# Refining a minibinder against a YcfA family protein

The starting design is an 83-residue helical minibinder that rests against helix, strand and loop residues of a bacterial YcfA family protein.

Target sequence: MPKLPRVSTQKTVKTLEKLGFVQIRQKGSHLILKKQLKSEEGKIIEVGCVIPLQRKTLTVGTLKNILN

Starting design: DLRAAIEVAEKELASLGFGAELRRMAEAARDDPEVRALVYAILLISLDPERGRAVIERLERAFEKNPGVREFLRELRAYYDSQ

Folding the sequences together gives this model.
Amino acid sequence: MPKLPRVSTQKTVKTLEKLGFVQIRQKGSHLILKKQLKSEEGKIIEVGCVIPLQRKTLTVGTLKNILN
Amino acid sequence: DLRAAIEVAEKELASLGFGAELRRMAEAARDDPEVRALVYAILLISLDPERGRAVIERLERAFEKNPGVREFLRELRAYYDSQ
């Protein structure tokens, strides 16, 4: 019986959003999130990550419903 | 050991000059060391790909018995390798 990365995935996404990451788009079976960081010297850097999804149904439409 | 891998990641992040951001992120994920490690891996590989890859490899070993986290770490590394 497989451990469900899907449960961990949803928790990870929510934590990333708490940290200021924004869901940008879904690319195939992966969700893209990005955040801008500011260094102590004032340099701004964009960091990004991909979250592999079990369901291909986490679409732009789903995100649109949440954001609207 | 997961704790040791997290400490290495924190030390690397602090050396890159993101101390305040690191403290904020560690606080937000303090109750979940799994998520905290993943956040650190994301930050490190984005800021310093060489250090990030080294930490991710260490985390993959620390999560030997968690295939979901290991899969995430592999996908994260592959994403940045393709950049």
């Amino acid at each position: 019986m497989p451990k469900l990365p899907r449960v961990s995935t949803q928790k990870t996404v929510k934590t990333l959003e708490k940290l200021g990451f924004v869901q940008i788009r879904q690319k195939g079976s992966h969700l893209i999130l990005k955040k801008q960081l500011k260094s102590e010297e004032g340099k701004i850097i964009e960091v990004g990550c991909v979250i592999p999804l079990q369901r291909k149904t986490l679409t732009v439409g789903t995100l649109k419903n949440i954001l609207n | 050991d997961l704790r040791a891998a997290i400490e290495v990641a924190e030390k690397e992040l602090a050396s890159l000059g993101f101390g305040a951001e690191l403290r904020r992120m560690a606080e937000a994920a303090r109750d979940d060391p799994e998520v905290r490690a993943l956040v650190y891996a994301i930050l490190l590989i984005s800021l310093d790909p060489e250090r990030g890859r080294a930490v991710i490899e260490r985390l993959e070993r620390a999560f030997e018995k968690n295939p979901g986290v290991r899969e995430f770490l592999r996908e994260l590394r592959a994403y940045y390798d393709s950049q």

On the binder's helix 3, I42 packs against target L16, F21 and C49. Helix 5 covers target C49 through P52, helix 2 leans on target L19, and a binder loop hydrogen-bonds to target E40. All structures here are modeled, so read every binding effect as a prediction rather than a measurement.

## Round 1

Should I42T and L43V go into affinity maturation?

Result: Yes; predicted binding improves greatly, and both are kept.

On helix 3, the smaller threonine leaves target L16 and F21, keeps C49 and reaches I51. Valine settles against target F21, which leucine only grazed. Smaller side chains may seat this helix better, though neither mutation is tested alone.

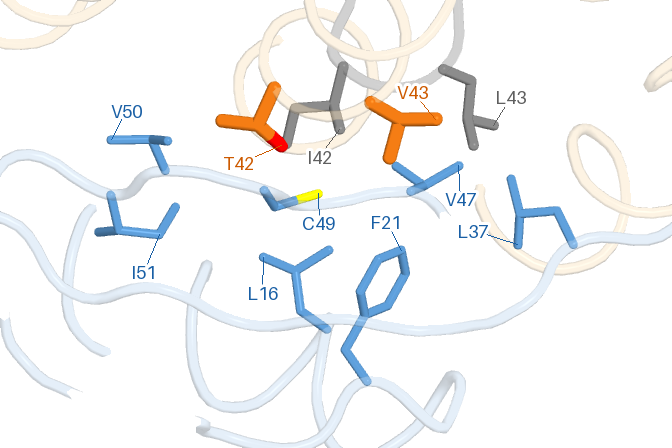
I42T and L43V near target L16, F21, C49 and I51, with old side chains gray, new ones orange and target residues blue. Each close-up shows one of several predicted models, with close polar atoms joined by dashes; the text goes by what most predictions agree on, which may be fewer bonds.

## Round 2

Are L38F and E75K neutral for binding?

Result: No, they are predicted to be very detrimental and are dropped.

Leucine 38 only brushed the target, whereas phenylalanine presses on target C49 and I51. Lysine 75 still touches target P52 but reverses the charge. The binder shifts, and its S46 loses a hydrogen bond to target G48. Either bulk or charge could be responsible.

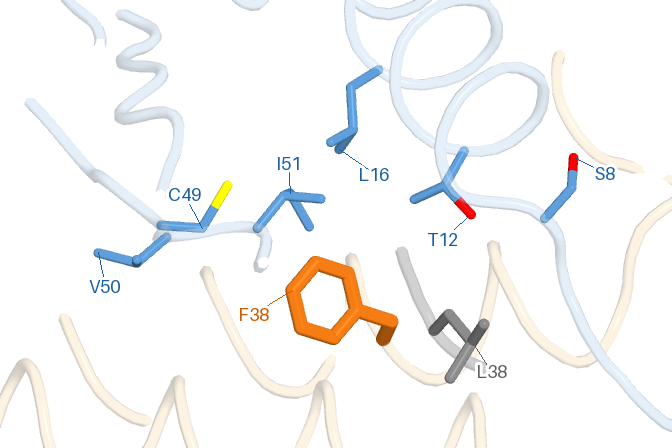
L38F beside target T12, C49 and I51.

## Round 3

Is the binder worse after G17N, F18L, A29T and S46W than the best design so far?

Result: No, it is predicted to bind better, and all four carry forward.

Tryptophan 46 trades serine's hydrogen bond for broad packing across target strand residues K34 and V47 through V50. Asparagine 17 gives up a backbone bond to target E40 and bonds to E41. Leucine 18 loses most of phenylalanine's packing, while position 29 stays peripheral. The tryptophan is conspicuous, but the gain belongs to the group.

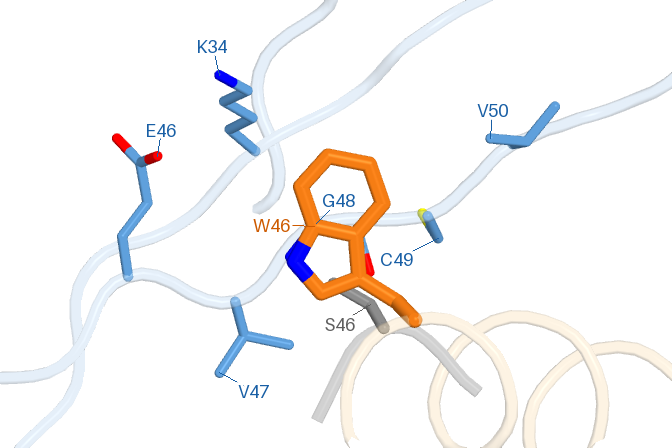
S46W beside target K34 and V47 through V50.

## Round 4

Do N17G and E21F belong in affinity maturation?

Result: They are optional; predicted binding hardly changes, and neither is kept.

Glycine loses the hydrogen bond to target E41. Phenylalanine gives up glutamate's salt bridge to target K35 but adds contact with the target's own F21. Hydrophobic packing may offset the polar losses.

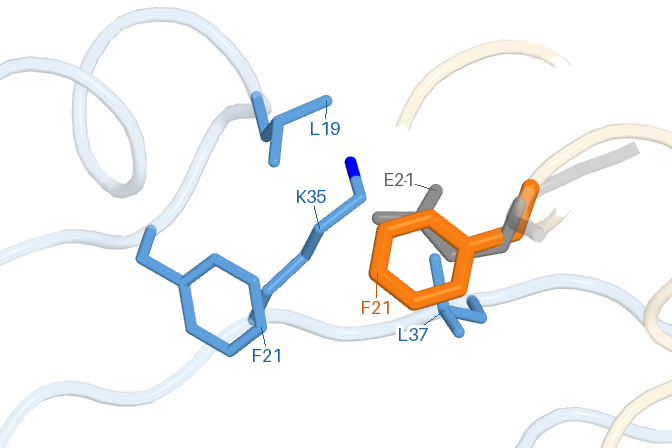
Binder mutation E21F near target F21, K35 and L37.

## Round 5

Is T42Y with E75Q a neutral change?

Result: No, modeled binding is far weaker, so the pair is discarded.

In the best design so far, the binder's T42 hydrogen-bonds to the backbone of target V50. Tyrosine reaches target T12 and I51 but loses that bond, plausibly because its hydroxyl sits much farther out. Glutamine 75 also loses a hydrogen bond, to target Q54.

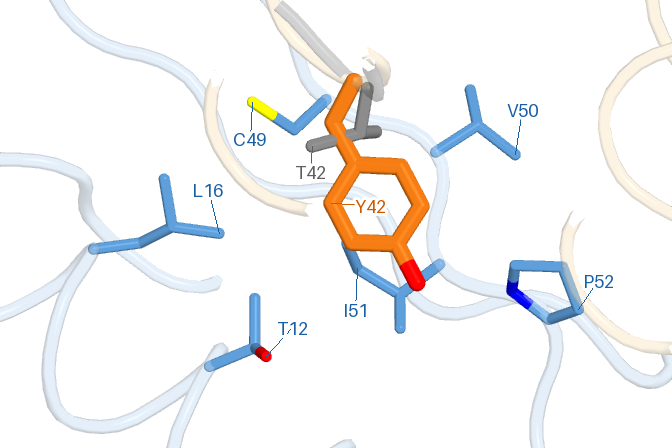
T42Y among target T12, C49, V50 and I51.

## Round 6

Do L13A, N17A, V35E and W46S leave a worse binder than the best design so far?

Result: Yes, it is expected to bind much worse; none is kept.

Valine 35 packed against target K11 and T15. Glutamate hydrogen-bonds to target T12 and T15, but that may not repay the cost of partly burying a charge. Serine 46 loses the strand packing, alanine 17 loses the bond to target E41, and position 13 stays off the interface.

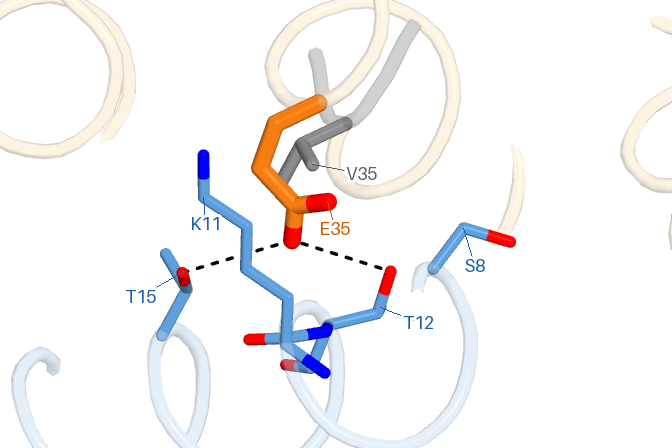
V35E beside target K11, T12 and T15.

## Round 7

Should E34S and Y79L be taken forward?

Result: No; they are predicted to undermine binding severely.

The binder's Y79 lay against target H30 and V50, while its E34 only skimmed target S8. Losing the aromatic ring is the likelier cause, but the new complex is too uncertain to show contacts.

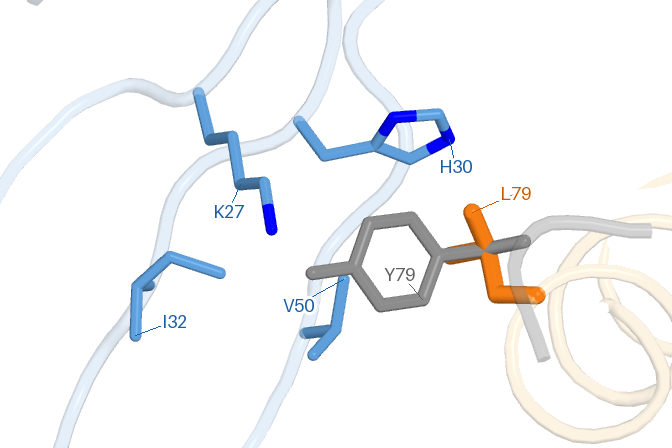
Y79L with target H30, I32 and V50.

## Round 8

Are L18S, V35A, T42Q and W46S neutral as a group?

Result: No, they are computed to be highly damaging and are set aside.

Three alter helix 3 residues that touched the target: position 35 at target K11 and T15, and positions 42 and 46 around target C49 and V50. No reliable placement emerges, perhaps because so much of that face changes at once.

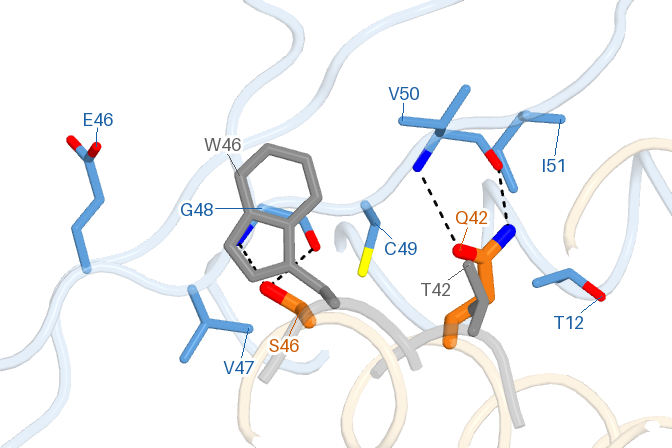
W46S and T42Q with target V47 through I51.

## Round 9

Does the binder fall behind the best design so far after E75Y and Y79F?

Result: Yes, far behind in predicted binding; both are dropped.

Tyrosine 75 keeps target P52 but loses the hydrogen bond to target Q54. Phenylalanine 79 still meets target H30 and V50 without its hydroxyl. The binder's W46 also leaves target C49 and V50, suggesting a disturbance beyond helix 5.

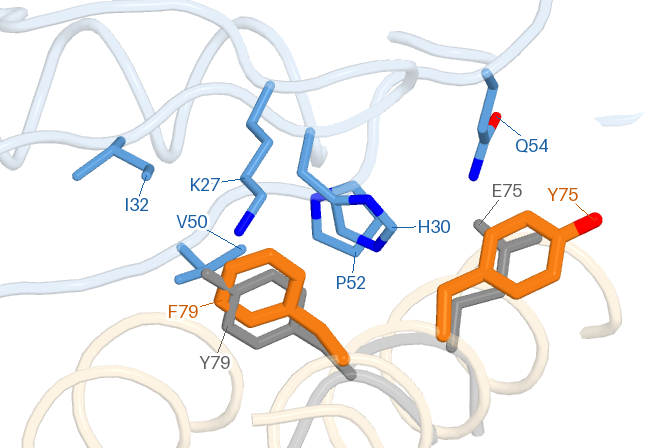
Y79F and E75Y near target H30, V50, P52 and Q54.

## Round 10

Should affinity maturation include N17I, L47M, G68E and F72H?

Result: Optionally; modeled binding is about the same, and they are left out.

Glutamate 68 hydrogen-bonds to target V7 and S8, and histidine 72 bonds to target T9 while leaving I51. Isoleucine 17 trades the bond to target E41 for packing against L37, and methionine 47 keeps target V47. These gains and losses may cancel.

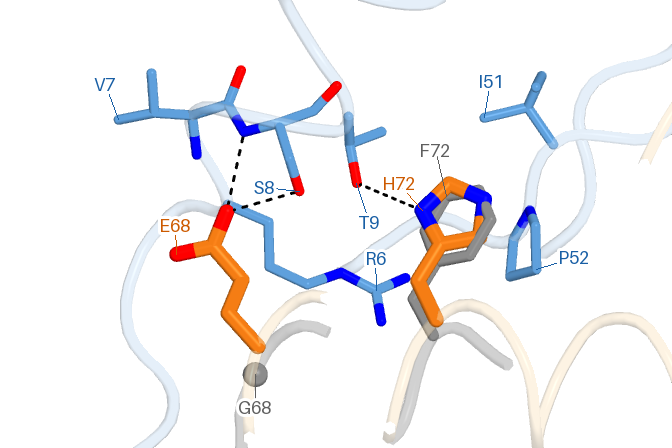
F72H and G68E near target R6, V7, S8 and T9.

## Round 11

Are A20E and W46G neutral as far as binding goes?

Result: Yes, they are predicted to be neutral, and the best design so far stands.

Position 20 has no steady target contact either way. Glycine 46 loses almost all of tryptophan's packing, while the binder's E34 gains a hydrogen bond to target S8 and its V43 reaches target C49. These may compensate, so the large ring appears dispensable here.

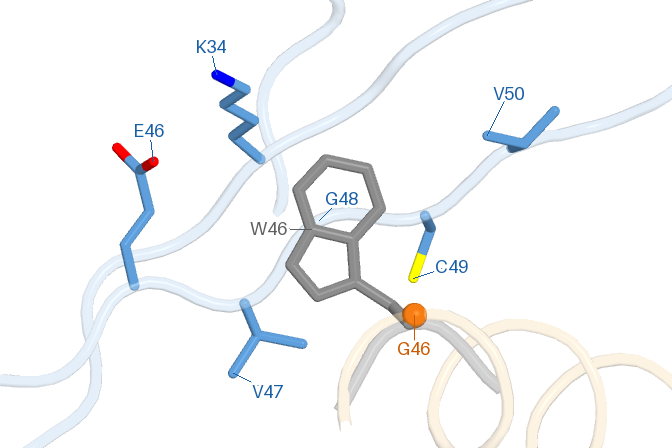
W46G beside target K34 and V47 through V50.

## Round 12

Is binding worse with N17H, L18Y, G19Y and L76F than in the best design so far?

Result: Yes, predicted binding is much worse; all four are discarded.

The bulkier loop gains contacts along target L37 through E40, but the binder shifts. Phenylalanine 76 scarcely reaches target V50, where leucine packed against both V50 and P52, and the binder's V39 leaves target L16. The loop may gain its grip at the helices' expense.

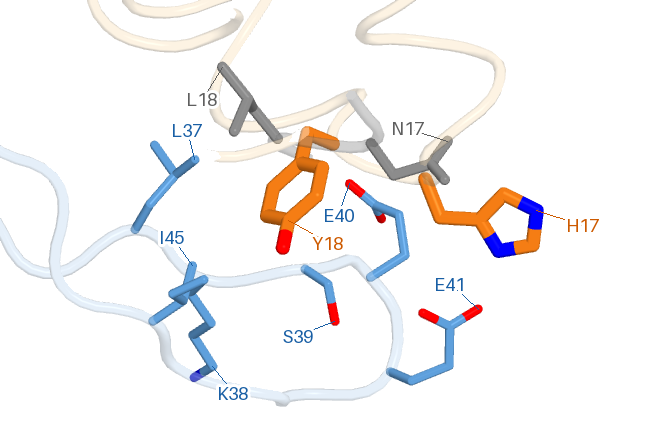
N17H and L18Y along target L37 through E41.

## Round 13

Should T42I and V43L go into affinity maturation?

Result: No; restoring these starting residues sharply weakens computed binding.

Isoleucine packs against target C49 and I51 but has no hydroxyl for the backbone of target V50. Leucine meets target V47, and the binder's W46 loses target K34 and C49. As in round 1, the smaller pair is favored.

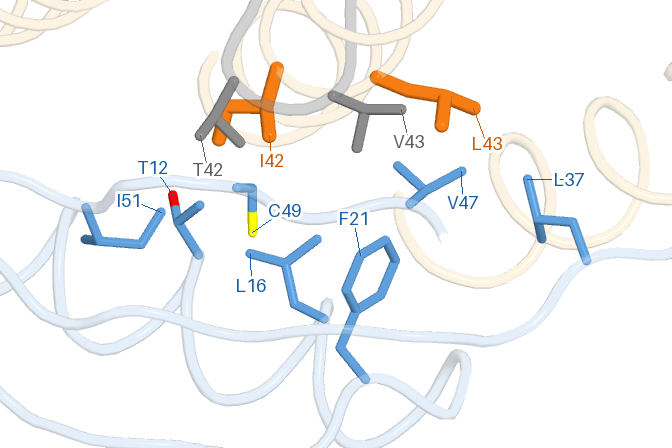
T42I and V43L near target F21, V47, C49 and I51.

## Round 14

Is the combination of G19Y, A28V, L47Y and E75W neutral?

Result: No, it is predicted to be detrimental and is not kept.

Tryptophan 75 spreads over target H30, V50 and P52 but loses the bond to Q54, and the binder's Y80 leaves target V50. Valine 28 adds target K18, tyrosine 47 keeps target V47, and tyrosine 19 finds no steady partner. The added packing apparently fails to cover the losses.

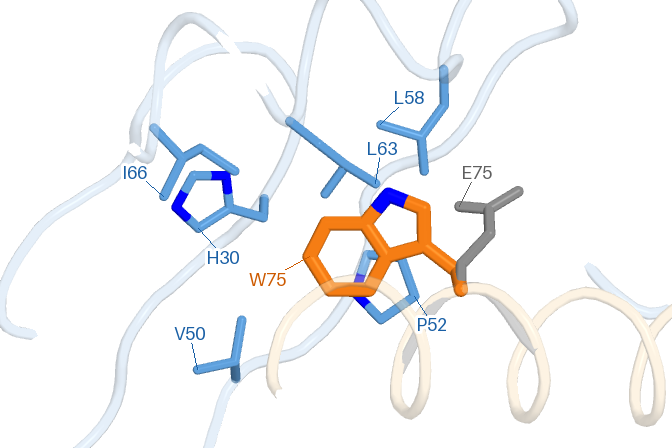
E75W near target H30, V50 and P52, with the old binder laid onto the new pose.

## Round 15

Is the binder weaker than the best design so far after G19N, E21V, M25W and Y79V?

Result: Yes, it is expected to be far weaker, and the set is dropped.

Valine 21 cannot form a salt bridge with target K35, tryptophan 25 adds bulk where methionine met target L19, and valine 79 removes the ring that lay against target H30 and V50. Position 19 was marginal. Without a dependable pose, the cause remains open.

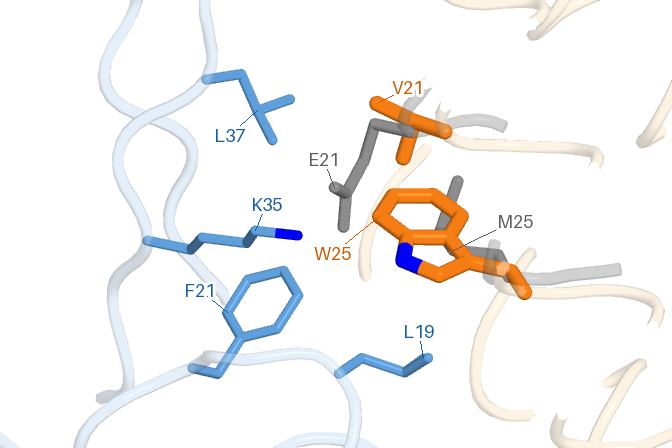
E21V and M25W with target L19, K35 and L37.

## Round 16

Should T29H, E71T, F72M and E75S be carried forward?

Result: No; predicted binding drops steeply.

Positions 29 and 71 hardly touched the target, whereas the binder's F72 packed against target T9, I51 and P52, and its E75 bonded to target Q54. Those two are the likelier culprits, though the new binder cannot be placed with confidence.

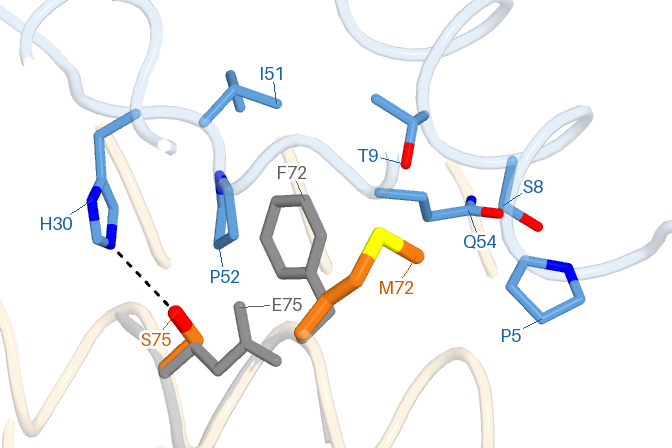
F72M and E75S with target T9, I51, P52 and Q54.

## Round 17

Is W46S with Y79F neutral for binding?

Result: No, modeled binding is weaker, and neither is kept.

Serine exchanges broad packing for a hydrogen bond to the backbone of target G48. Phenylalanine retains target H30 and V50. Since glycine was tolerated at position 46, tyrosine's hydroxyl may matter, but the contacts do not show why.

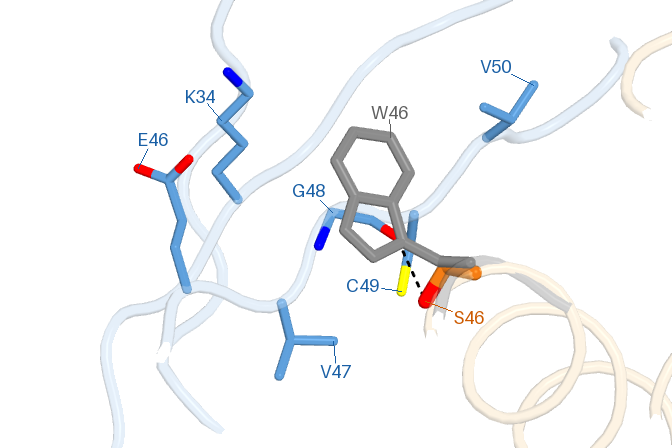
W46S beside target K34 and V47 through V50.

## What this target wants

The best design overall comes from round 3. It carries G17N, F18L, A29T, I42T, L43V and S46W, and is predicted to bind far better than the start, with a confidently modeled interface.

Final design: DLRAAIEVAEKELASLNLGAELRRMAEATRDDPEVRALVYATVLIWLDPERGRAVIERLERAFEKNPGVREFLRELRAYYDSQ

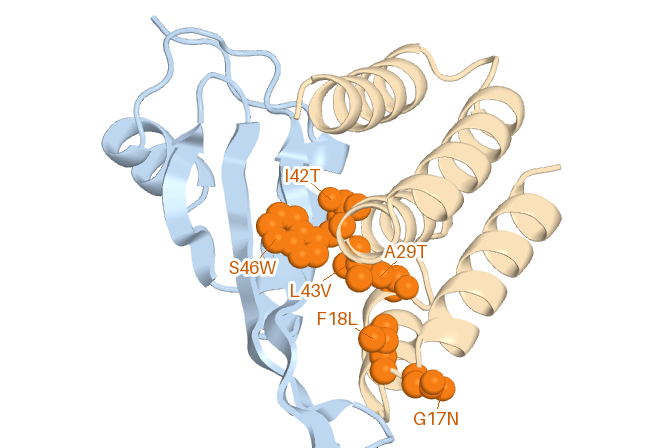
The final complex, with the target pale blue, the binder pale orange and side chains that differ from the start as orange spheres.

The predictions favor binder helices 3 and 5 seated along target V47 through P52. The firmest preference is for compact residues at binder positions 42 and 43: threonine, which can bond to the target backbone, paired with valine. Modest hydrophobic residues at 35, 38 and 39 appear to suit the target's helix.

On helix 5, the favored design has a ring at 72, glutamate at 75, leucine at 76 and tyrosine at 79. Every round that changes 75 or 79 loses predicted binding, although always alongside other mutations.

Binder positions 17, 21 and 46 look more forgiving, each changing in a neutral round. The predictions discourage combinations that add bulk at 38 or 42, put charge at 35, remove the ring at 79, or gain loop contacts while giving up helix packing.